Changing an antibody Fv at its interface with a GRAM domain protein

The target, a GRAM domain-containing protein from Gammaproteobacteria: MESQTIKSTVAAVQNGVARADGKLSLTVSDLSFVPYNTQLGLGPYSIPRGEITKVEKCLGKGGGIMPVTRDALRITLDGGKQFEFILANPEDWLALLTA

The starting antibody, heavy and light variable domains: VH: QVQLVQSGAEVKKPGSSVKVSCKASGGTLYRSSVSWVRQAPGQGLEWMGWIIPIADFANYAQKFQGRVIITADESSNTAYMELNSLKSEDTAVYYCAKGRDIDSDIVNIGDYRRLLIWGQGTMVTVSS VL: DIVLTQTPLSLPVSLGDQASISCRSSQSIEDSAGRTFLHWYLQKPGQSPKLLIYKVSDRASGVPDRFSGSGSGTDFTLKISRVEAEDLGVYFCSQETVEGTVTFGAGTKLELK

Here is the predicted structure of the unmutated complex.
Amino acid sequence: MESQTIKSTVAAVQNGVARADGKLSLTVSDLSFVPYNTQLGLGPYSIPRGEITKVEKCLGKGGGIMPVTRDALRITLDGGKQFEFILANPEDWLALLTA
Amino acid sequence: QVQLVQSGAEVKKPGSSVKVSCKASGGTLYRSSVSWVRQAPGQGLEWMGWIIPIADFANYAQKFQGRVIITADESSNTAYMELNSLKSEDTAVYYCAKGRDIDSDIVNIGDYRRLLIWGQGTMVTVSS
Amino acid sequence: DIVLTQTPLSLPVSLGDQASISCRSSQSIEDSAGRTFLHWYLQKPGQSPKLLIYKVSDRASGVPDRFSGSGSGTDFTLKISRVEAEDLGVYFCSQETVEGTVTFGAGTKLELK
Repeated sequence: MESQTIKSTVAAVQNGVARADGKLSLTVSDLSFVPYNTQLGLGPYSIPRGEITKVEKCLGKGGGIMPVTRDALRITLDGGKQFEFILANPEDWLALLTA
Repeated sequence: QVQLVQSGAEVKKPGSSVKVSCKASGGTLYRSSVSWVRQAPGQGLEWMGWIIPIADFANYAQKFQGRVIITADESSNTAYMELNSLKSEDTAVYYCAKGRDIDSDIVNIGDYRRLLIWGQGTMVTVSS
Repeated sequence: DIVLTQTPLSLPVSLGDQASISCRSSQSIEDSAGRTFLHWYLQKPGQSPKLLIYKVSDRASGVPDRFSGSGSGTDFTLKISRVEAEDLGVYFCSQETVEGTVTFGAGTKLELK
């Protein structure tokens, strides 16, 4: 079952000090992240949209403690699991994910 | 606050097309969803599809796939629904409806859905 | 696809009566997070539909507390504790999937006896 892609973008996923660049893609049913470098241990991720409970802007950290960008989103799932993506135009993606 | 104003009534012949407009004021269509719903005289509501203008992505009910085109124009803050190959059973009032405006840095997804704010409706009559 | 069955299709009442309208789905419409996007709309004569109740039981802004929604699984109910003249019209239940597909019930006409 392959849904038509609504939008995709180059993004980075972050988890503490770890980060991986890849492609973030949205369909009607899923939000997917595919890392460019599979050896970094972050992703791929497939997030069912029906599990997402909250989307919020957050800070991108670039693998350190200090923020390096305001262009990031945090996706919270049912049960509290979170994913954070650094991406261009986070306000547009926030609207897109919650429309 | 947010209002949707639709274009005026239309009378069409079978086989032709109609394009209904839906202009928002007091808010924006660009960062929301816009749905189209029709209602034949004396009948219930029938969902036709939606667009997310920011992604230029439309999704259609199976019944209308191939006959309906939903678009949006950011500069005029207007959405459009075009229905092709009209038949007499397409005689109906056509409504646009929009979801919430996204104007905050945090959204809990369970609070708002599509079809929150409705336009006044546009009567389209298809007769030979 | 999901079918919503409303009963009754016509509900004659006297002002001040309690009214109860049923909406039954052909399958569970609860998402994986436990949310149920089952909504109720009122369409008064000559007007556009207006949202009354969303997510089964939450009243939309400006909706009087004489309107209440309840239900779970496949069975949902809208109740009006004391019908007023402005409550007359056609009530629709609807559901939406996470993918954005919308289905409506056939409607229940609330009308004076």

Residues are numbered sequentially along each chain, not by an antibody numbering scheme. All structures and effects here come from computer prediction, and real binding could differ.

The site spanned the target's edge strand from Thr53 to Lys57, its C-terminal helix, the turn at Arg49 and Gly50, and a patch around Ile6 and Val28. CDR-H3 ran along the strand, making backbone hydrogen bonds, while CDR-H1 and CDR-H2 met the helix and the patch, and the light chain faced the turn. Each variant was built on and compared with the current lead, initially the starting antibody.

Variant 1. Heavy-chain Phe57 to Pro (CDR-H2), heavy-chain Ile109 to Pro (CDR-H3) and light-chain Arg35 to Glu (CDR-L1) were predicted to weaken binding greatly. No reliable pose emerged. Phe57 had covered target Gln4, Ile6 and Val28, Ile109 had paired its backbone with target Thr53, and Arg35 had hydrogen-bonded to the backbone of target Gly50 and Ile52. Proline lacks an amide hydrogen and glutamate cannot donate to carbonyls, so several anchors may have failed together.

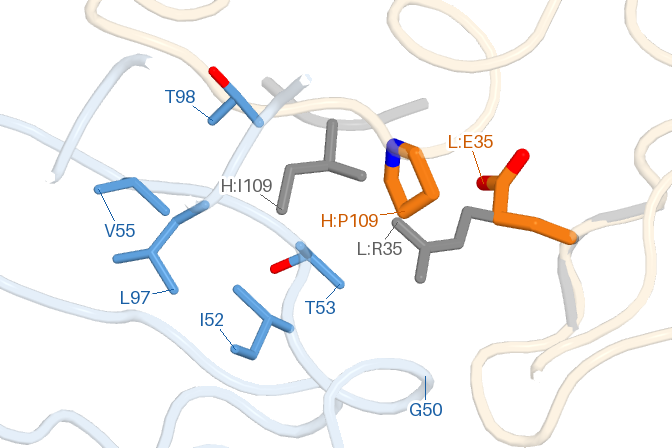
Heavy-chain Ile109 to Pro and light-chain Arg35 to Glu, overlaid on the earlier pose near target Gly50, Ile52 and Thr53, with old side chains gray, new ones orange and target residues blue. Here and below, any dashes link polar atoms that lie close in one sampled model; the text follows the consensus of the predictions, so the two can differ.

Variant 2. Heavy-chain Leu in place of Ile54 (CDR-H2) was predicted to strengthen binding. Both side chains lay against target Asp92 and Leu96, and heavy-chain Ile102 lost its contact with target Ala95, so the contacts do not explain the gain. Leucine, which branches farther from the backbone, may simply have fitted the helix better. This variant became the current lead.

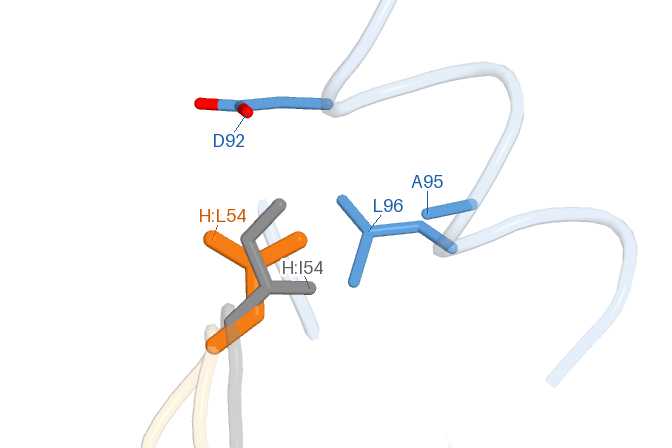
Heavy-chain Ile54 to Leu beside target Asp92, Ala95 and Leu96.

Variant 3. Heavy-chain Ser104 to Tyr (CDR-H3) with light-chain Arg35 to Leu was predicted to be severely damaging, and the complex could not be placed with confidence. Ser104 had only grazed target Leu94, where a ring may not fit. Leucine's side chain could not replace the hydrogen bonds from Arg35 to the target backbone.

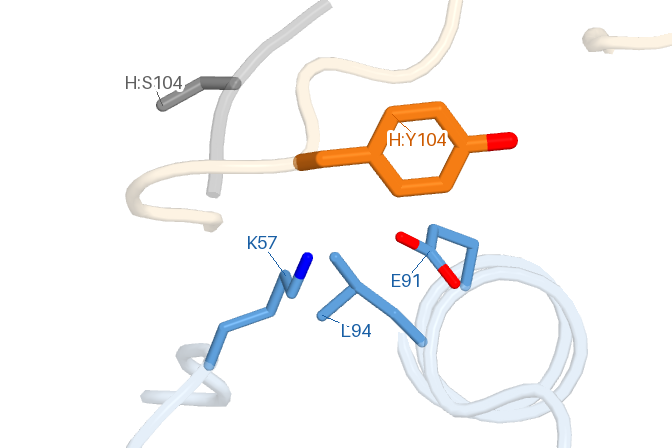
Heavy-chain Ser104 to Tyr near target Lys57, Glu91 and Leu94.

Variant 4. Heavy-chain Phe57 to Asp, light-chain Ser32 to Asn (CDR-L1) and light-chain Val98 to Pro (CDR-L3) together were predicted to weaken binding sharply. The pose was uncertain. Aspartate was probably a poor cover for greasy target Ile6 and Val28, and proline may have bent the loop where Val98 had rested on target Arg49 and Gly50. Ser32 had made only marginal contact.

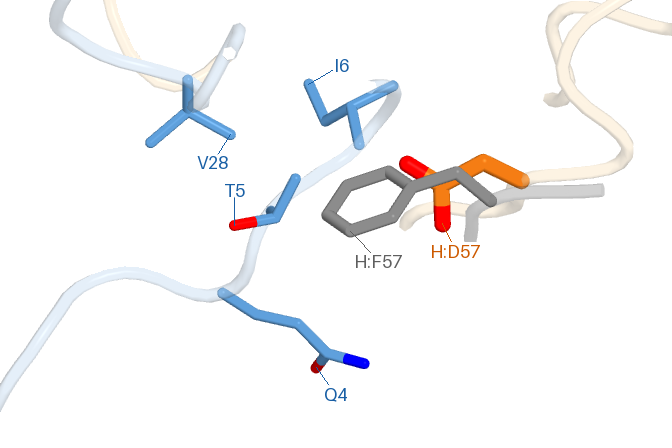
Heavy-chain Phe57 to Asp near target Gln4, Ile6 and Val28.

Variant 5. For heavy-chain Ala55 to Tyr and Asn59 to Trp (both CDR-H2) with light-chain Ala33 to His (CDR-L1), the prediction was much weaker binding. Ala55 had skimmed target Ile6 and Leu96, Asn59 had skimmed target Val28, and Ala33 had sat against target Asp78. Three rings may have crowded these spots, though no dependable pose was available to show it.

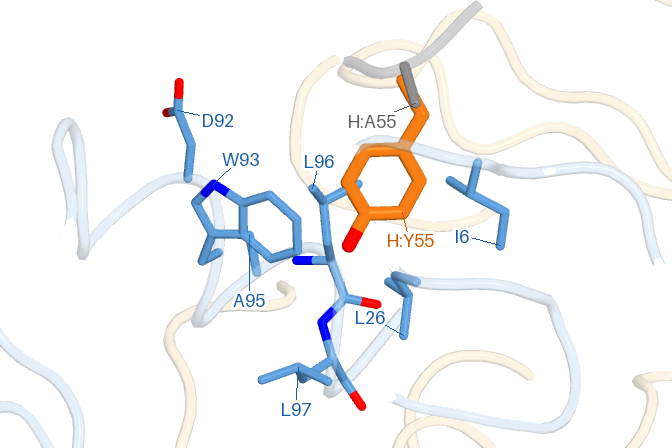
Heavy-chain Ala55 to Tyr, overlaid on the earlier pose near target Ile6 and Leu96.

Variant 6. Heavy-chain Gly99 to Arg and Ile106 to Glu, both in CDR-H3, were predicted to be advantageous. Glycine had made no lasting contact, whereas arginine hydrogen-bonded to the backbone of target Thr98, plausibly suiting the free carbonyls at a helix end. Glu106 kept isoleucine's packing against target Lys54 and Glu56 and added a salt bridge to the lysine, although it lay near the like charge of the glutamate. Heavy-chain Tyr112 and Arg114 lost contact with target Ala99. Both changes entered the current lead.

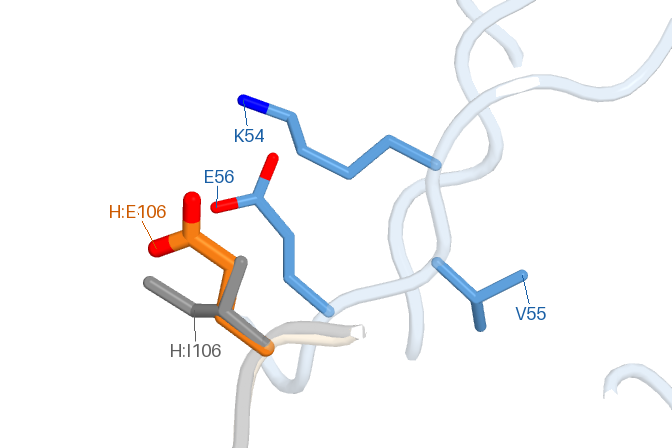
Heavy-chain Ile106 to Glu beside target Lys54 and Glu56.

Variant 7. Heavy-chain Arg113 to Tyr (CDR-H3), light-chain Phe37 to Tyr (CDR-L1) and light-chain Glu99 to Gln (CDR-L3) were predicted to be tolerated, with no clear gain. The first two positions made no persistent target contact before or after, which probably explains the small effect. Gln99 sat more loosely on target Val28 than glutamate had. The current lead stayed.

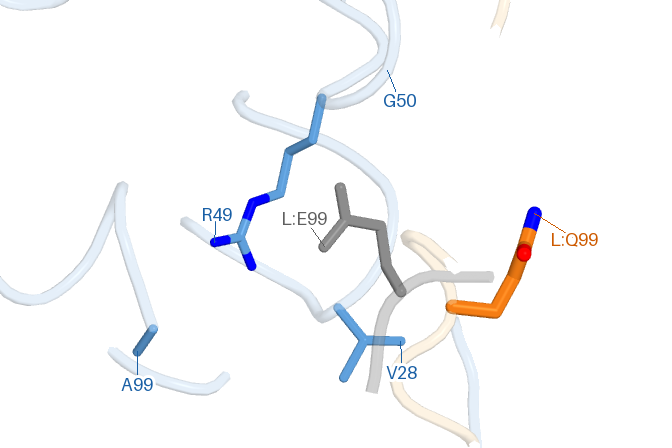
Light-chain Glu99 to Gln near target Val28 and Arg49.

Variant 8. Heavy-chain Glu106 to Ile, Asn108 to Glu (CDR-H3) and Arg113 to Tyr left predicted binding about the same. Ile106 gave up the salt bridge to target Lys54 but also relieved the like-charge pairing with target Glu56. Glu108 packed against that lysine, which asparagine had only brushed, and Tyr113 stayed clear of the target. Gains and losses may have cancelled, and nothing was carried forward.

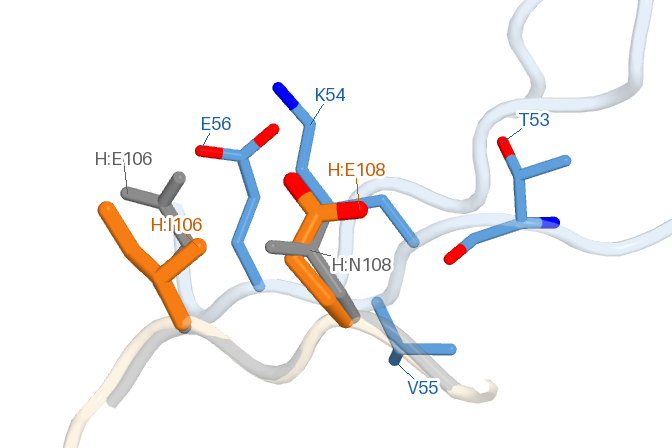
Heavy-chain Glu106 to Ile and Asn108 to Glu along target Thr53 to Glu56.

Variant 9. Heavy-chain Arg99 to Phe and Ile102 to Ser (CDR-H3), with light-chain Ala33 to Tyr, were predicted to be highly damaging. Phe99 touched target Ala99 but lost the hydrogen bond to target Thr98, and Ser102 gave up isoleucine's packing on target Ala95 and Thr98. Tyr33 exchanged target Asp78 for Pro48 and Glu51, hydrogen-bonding to the latter. These new contacts apparently could not repay the losses at the helix.

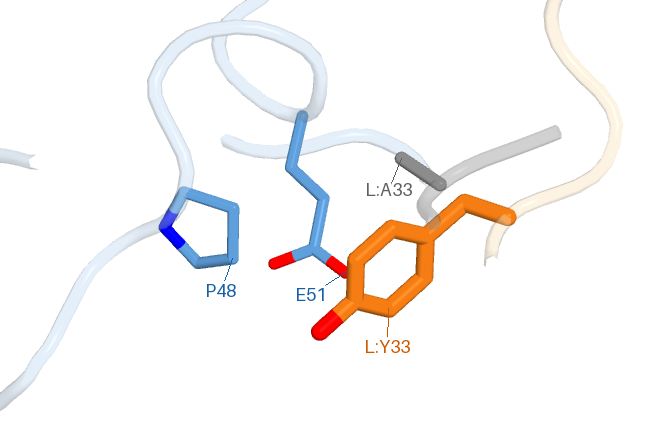
Light-chain Ala33 to Tyr near target Pro48 and Glu51, with the old antibody overlaid on the new pose.

Variant 10. Heavy-chain Arg31 to Tyr (CDR-H1), heavy-chain Ile52 to Glu (CDR-H2) and light-chain Glu99 to Arg were predicted to weaken binding. Tyr31 replaced a salt bridge to target Asp92 with a hydrogen bond. Glu52 lost isoleucine's close packing on target Ala99, and light-chain Arg99 brought positive charge near target Arg49. Each plausibly matched its surroundings less well.

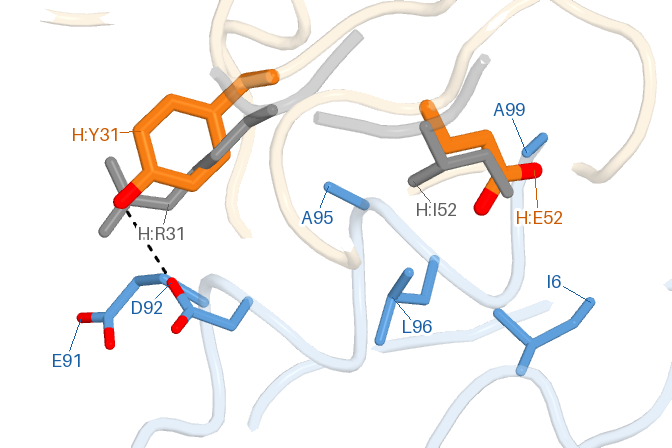
Heavy-chain Arg31 to Tyr and Ile52 to Glu near target Asp92, Ala95 and Ala99.

Variant 11. With heavy-chain Arg113 to Gly, light-chain Asp31 to Tyr (CDR-L1) and light-chain Glu99 to Gln, binding was predicted to strengthen. Tyr31 lay on target Gly50, which aspartate had scarcely reached; a glycine leaves flat backbone exposed for a ring to cover. Gln99 kept the contact with target Val28, and position 113 remained off the target. Heavy-chain Arg99 also gained hydrogen bonds to the target's Ala95 backbone and Thr98. The credit could not be divided, and all three changes joined the current lead.

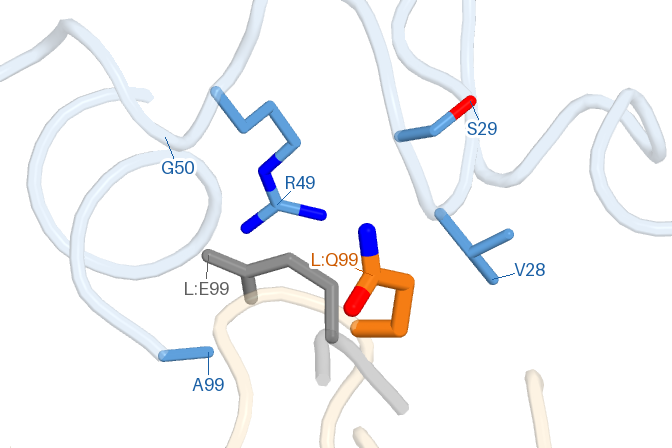
Light-chain Glu99 to Gln near target Val28, Arg49 and Gly50.

Variant 12. Heavy-chain Arg31 to Ser and Val107 to Asp (CDR-H3) were predicted to weaken binding drastically. Ser31 lost the salt bridge to target Asp92. Val107 had paired its backbone with target Val55 and packed against target Leu94 and Thr98, but aspartate did neither and merely grazed target Thr53. A charge was probably unwelcome in this largely nonpolar spot between strand and helix.

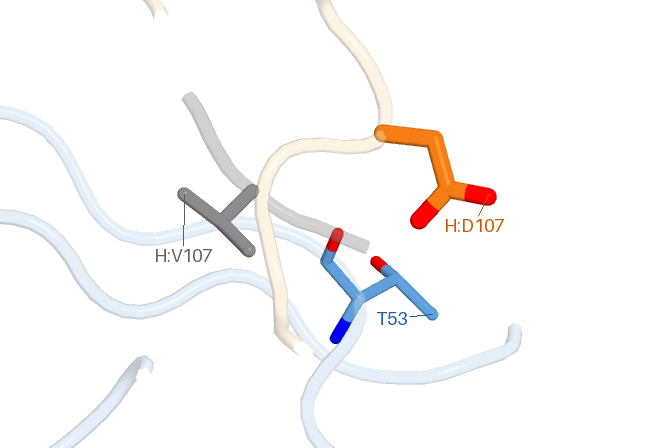
Heavy-chain Val107 to Asp near target Thr53, with the old antibody overlaid on the new pose.

Variant 13. Heavy-chain Phe57 to Asp, Arg99 to Glu and Val107 to Phe were predicted to be very damaging. Asp57 lost the patch around target Ile6, and Glu99 lost arginine's hydrogen bonds to the helix end. Phe107 retained the backbone bond to target Val55 and the contact with Thr98, but not that with Leu94, suggesting that valine's compact shape fitted better.

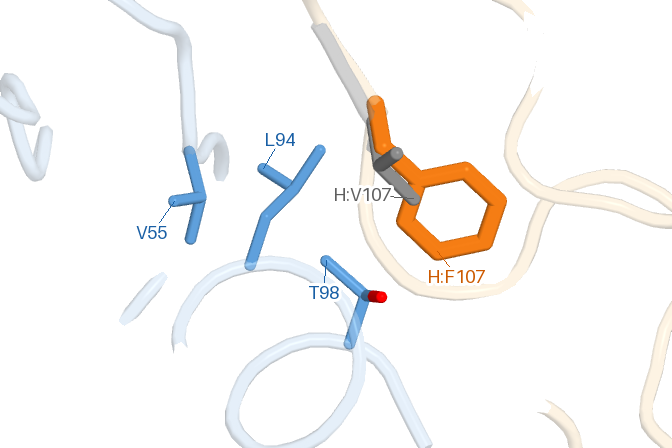
Heavy-chain Val107 to Phe near target Val55, Leu94 and Thr98.

Variant 14. Weaker binding was predicted for heavy-chain Leu54 to Tyr with light-chain Ser32 to Val. In the current lead, Leu54 touched target Lys7, Asp92 and Leu96, and the bulkier tyrosine kept only Leu96. Val32 still rested on target Asp78 but lacked the hydroxyl with which serine had hydrogen-bonded to it. Either loss could have contributed.

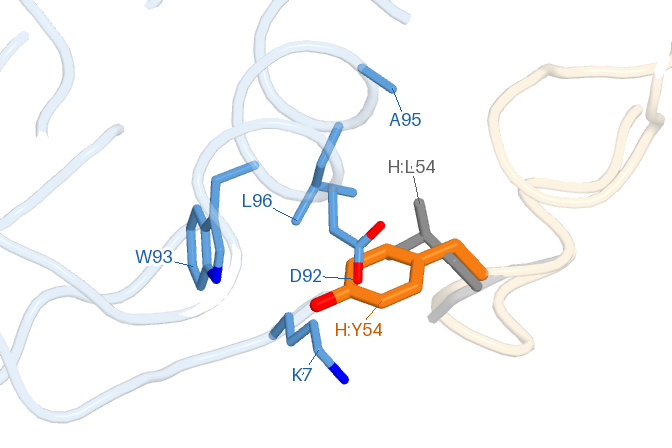
Heavy-chain Leu54 to Tyr near target Lys7, Asp92 and Leu96.

Variant 15. Heavy-chain Asn108 to Glu and Arg114 to Tyr (CDR-H3), with light-chain Ala33 to Ser, were predicted to be damaging. Glu108, like asparagine, hardly reached target Thr53 and Lys54, and Ser33 gained a hydrogen bond to target Asp78. Tyr114 lost arginine's bond to the backbone of target Ala99, and heavy-chain Trp50 and Ile52 lost that residue too. A looser hold on the target's C-terminus was the likeliest cause.

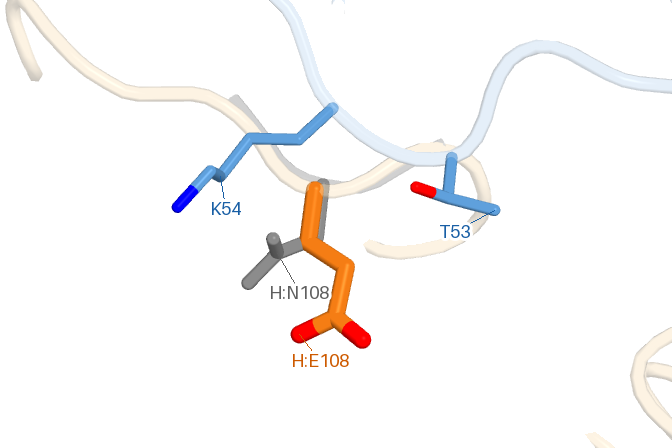
Heavy-chain Asn108 to Glu near target Thr53 and Lys54.

Variant 16. Heavy-chain Tyr30 to Asn (CDR-H1), Ala55 to Trp and Ile102 to Trp were predicted to weaken binding severely, leaving no trustworthy pose. Tyr30 had only brushed target Asp92. Ala55 had packed against target Ile6, and Ile102 against target Leu94 and Ala95, so two tryptophans may have overfilled spaces that were already occupied.

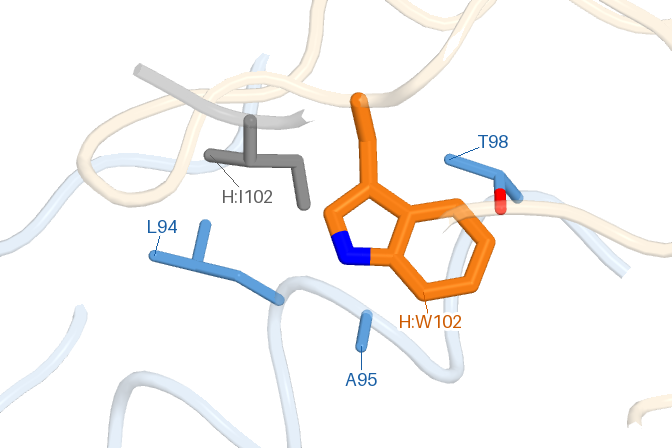
Heavy-chain Ile102 to Trp near target Leu94, Ala95 and Thr98.

Variant 17. Heavy-chain Leu54 to Ile, heavy-chain Arg99 to Ser and light-chain Tyr31 to Trp were predicted to weaken binding. Ile54 lost contact with target Lys7, and Ser99 was probably too short to bond to the helix end. Trp31 covered target Gly50 as tyrosine had, which pointed toward the heavy-chain changes as the cause.

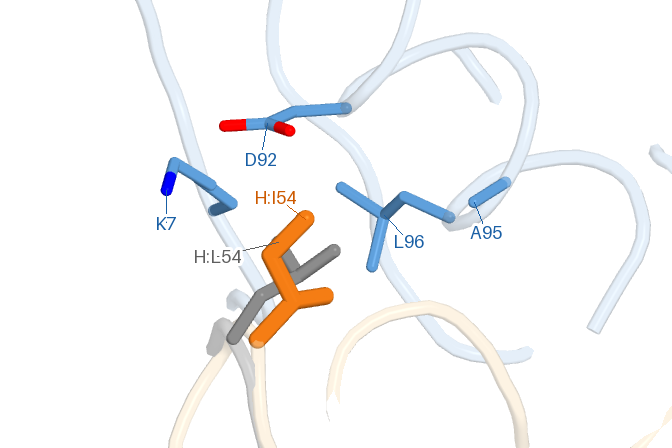
Heavy-chain Leu54 to Ile near target Lys7, Asp92 and Leu96.

Variant 18. Heavy-chain Ala55 to His, heavy-chain Glu106 to Gln and light-chain Ala33 to Ile proved damaging in the prediction. His55 hydrogen-bonded to target Lys7 and touched target Leu96, but left target Ile6, while heavy-chain Leu54 lost its own contact with the lysine. Gln106 stayed on target Glu56 without the like charge, and Ile33 lost target Asp78. Enlarging the two alanines may have cost more than it added.

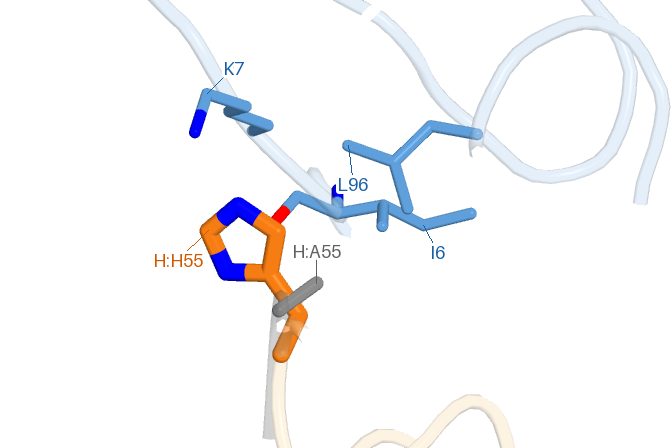
Heavy-chain Ala55 to His near target Ile6, Lys7 and Leu96.

The best design was variant 11, with a confidently modelled interface and much stronger predicted binding than the start. It carried heavy-chain Leu54, Arg99, Glu106 and Gly113, and light-chain Tyr31 and Gln99. Only Leu54 had been tested alone.

Its sequence: VH: QVQLVQSGAEVKKPGSSVKVSCKASGGTLYRSSVSWVRQAPGQGLEWMGWIIPLADFANYAQKFQGRVIITADESSNTAYMELNSLKSEDTAVYYCAKRRDIDSDEVNIGDYGRLLIWGQGTMVTVSS VL: DIVLTQTPLSLPVSLGDQASISCRSSQSIEYSAGRTFLHWYLQKPGQSPKLLIYKVSDRASGVPDRFSGSGSGTDFTLKISRVEAEDLGVYFCSQETVQGTVTFGAGTKLELK

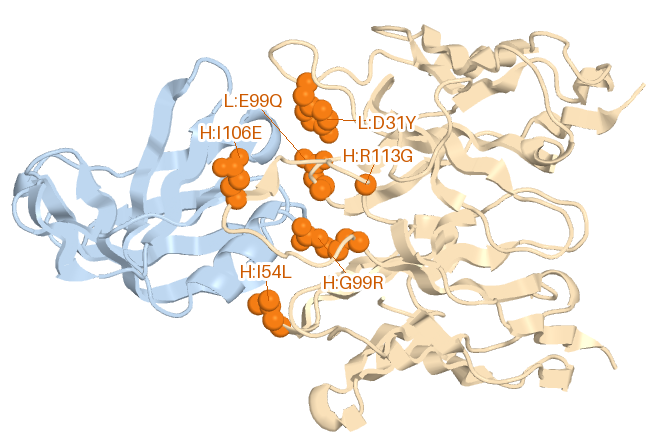
The final complex, with the target pale blue, the antibody pale orange and side chains that differ from the start as orange spheres.

The predictions favor a CDR-H3 that pairs with the target's edge strand through the backbones of heavy-chain Asp105, Val107 and Ile109, with Asp105 also forming a salt bridge to target Lys57. Along the helix, they favor medium aliphatic side chains at heavy-chain 52, 54, 102 and 107, and arginines at heavy-chain 31, facing target Asp92, and at 99 and 114, facing the C-terminus. Heavy-chain Phe57 suits the patch at target Ile6 and Val28. In the light chain, they favor a ring at 31 over target Gly50, small residues at 32 and 33 beside target Asp78, and Arg35 bonding to the target backbone. Heavy-chain 106 and 113 appear more permissive.

Although inferred mostly from combined changes, the predictions argue against acidic residues at heavy-chain 52, 57, 99 and 107, proline in the strand pairing, and bulky replacements for heavy-chain Ala55 or light-chain Ala33.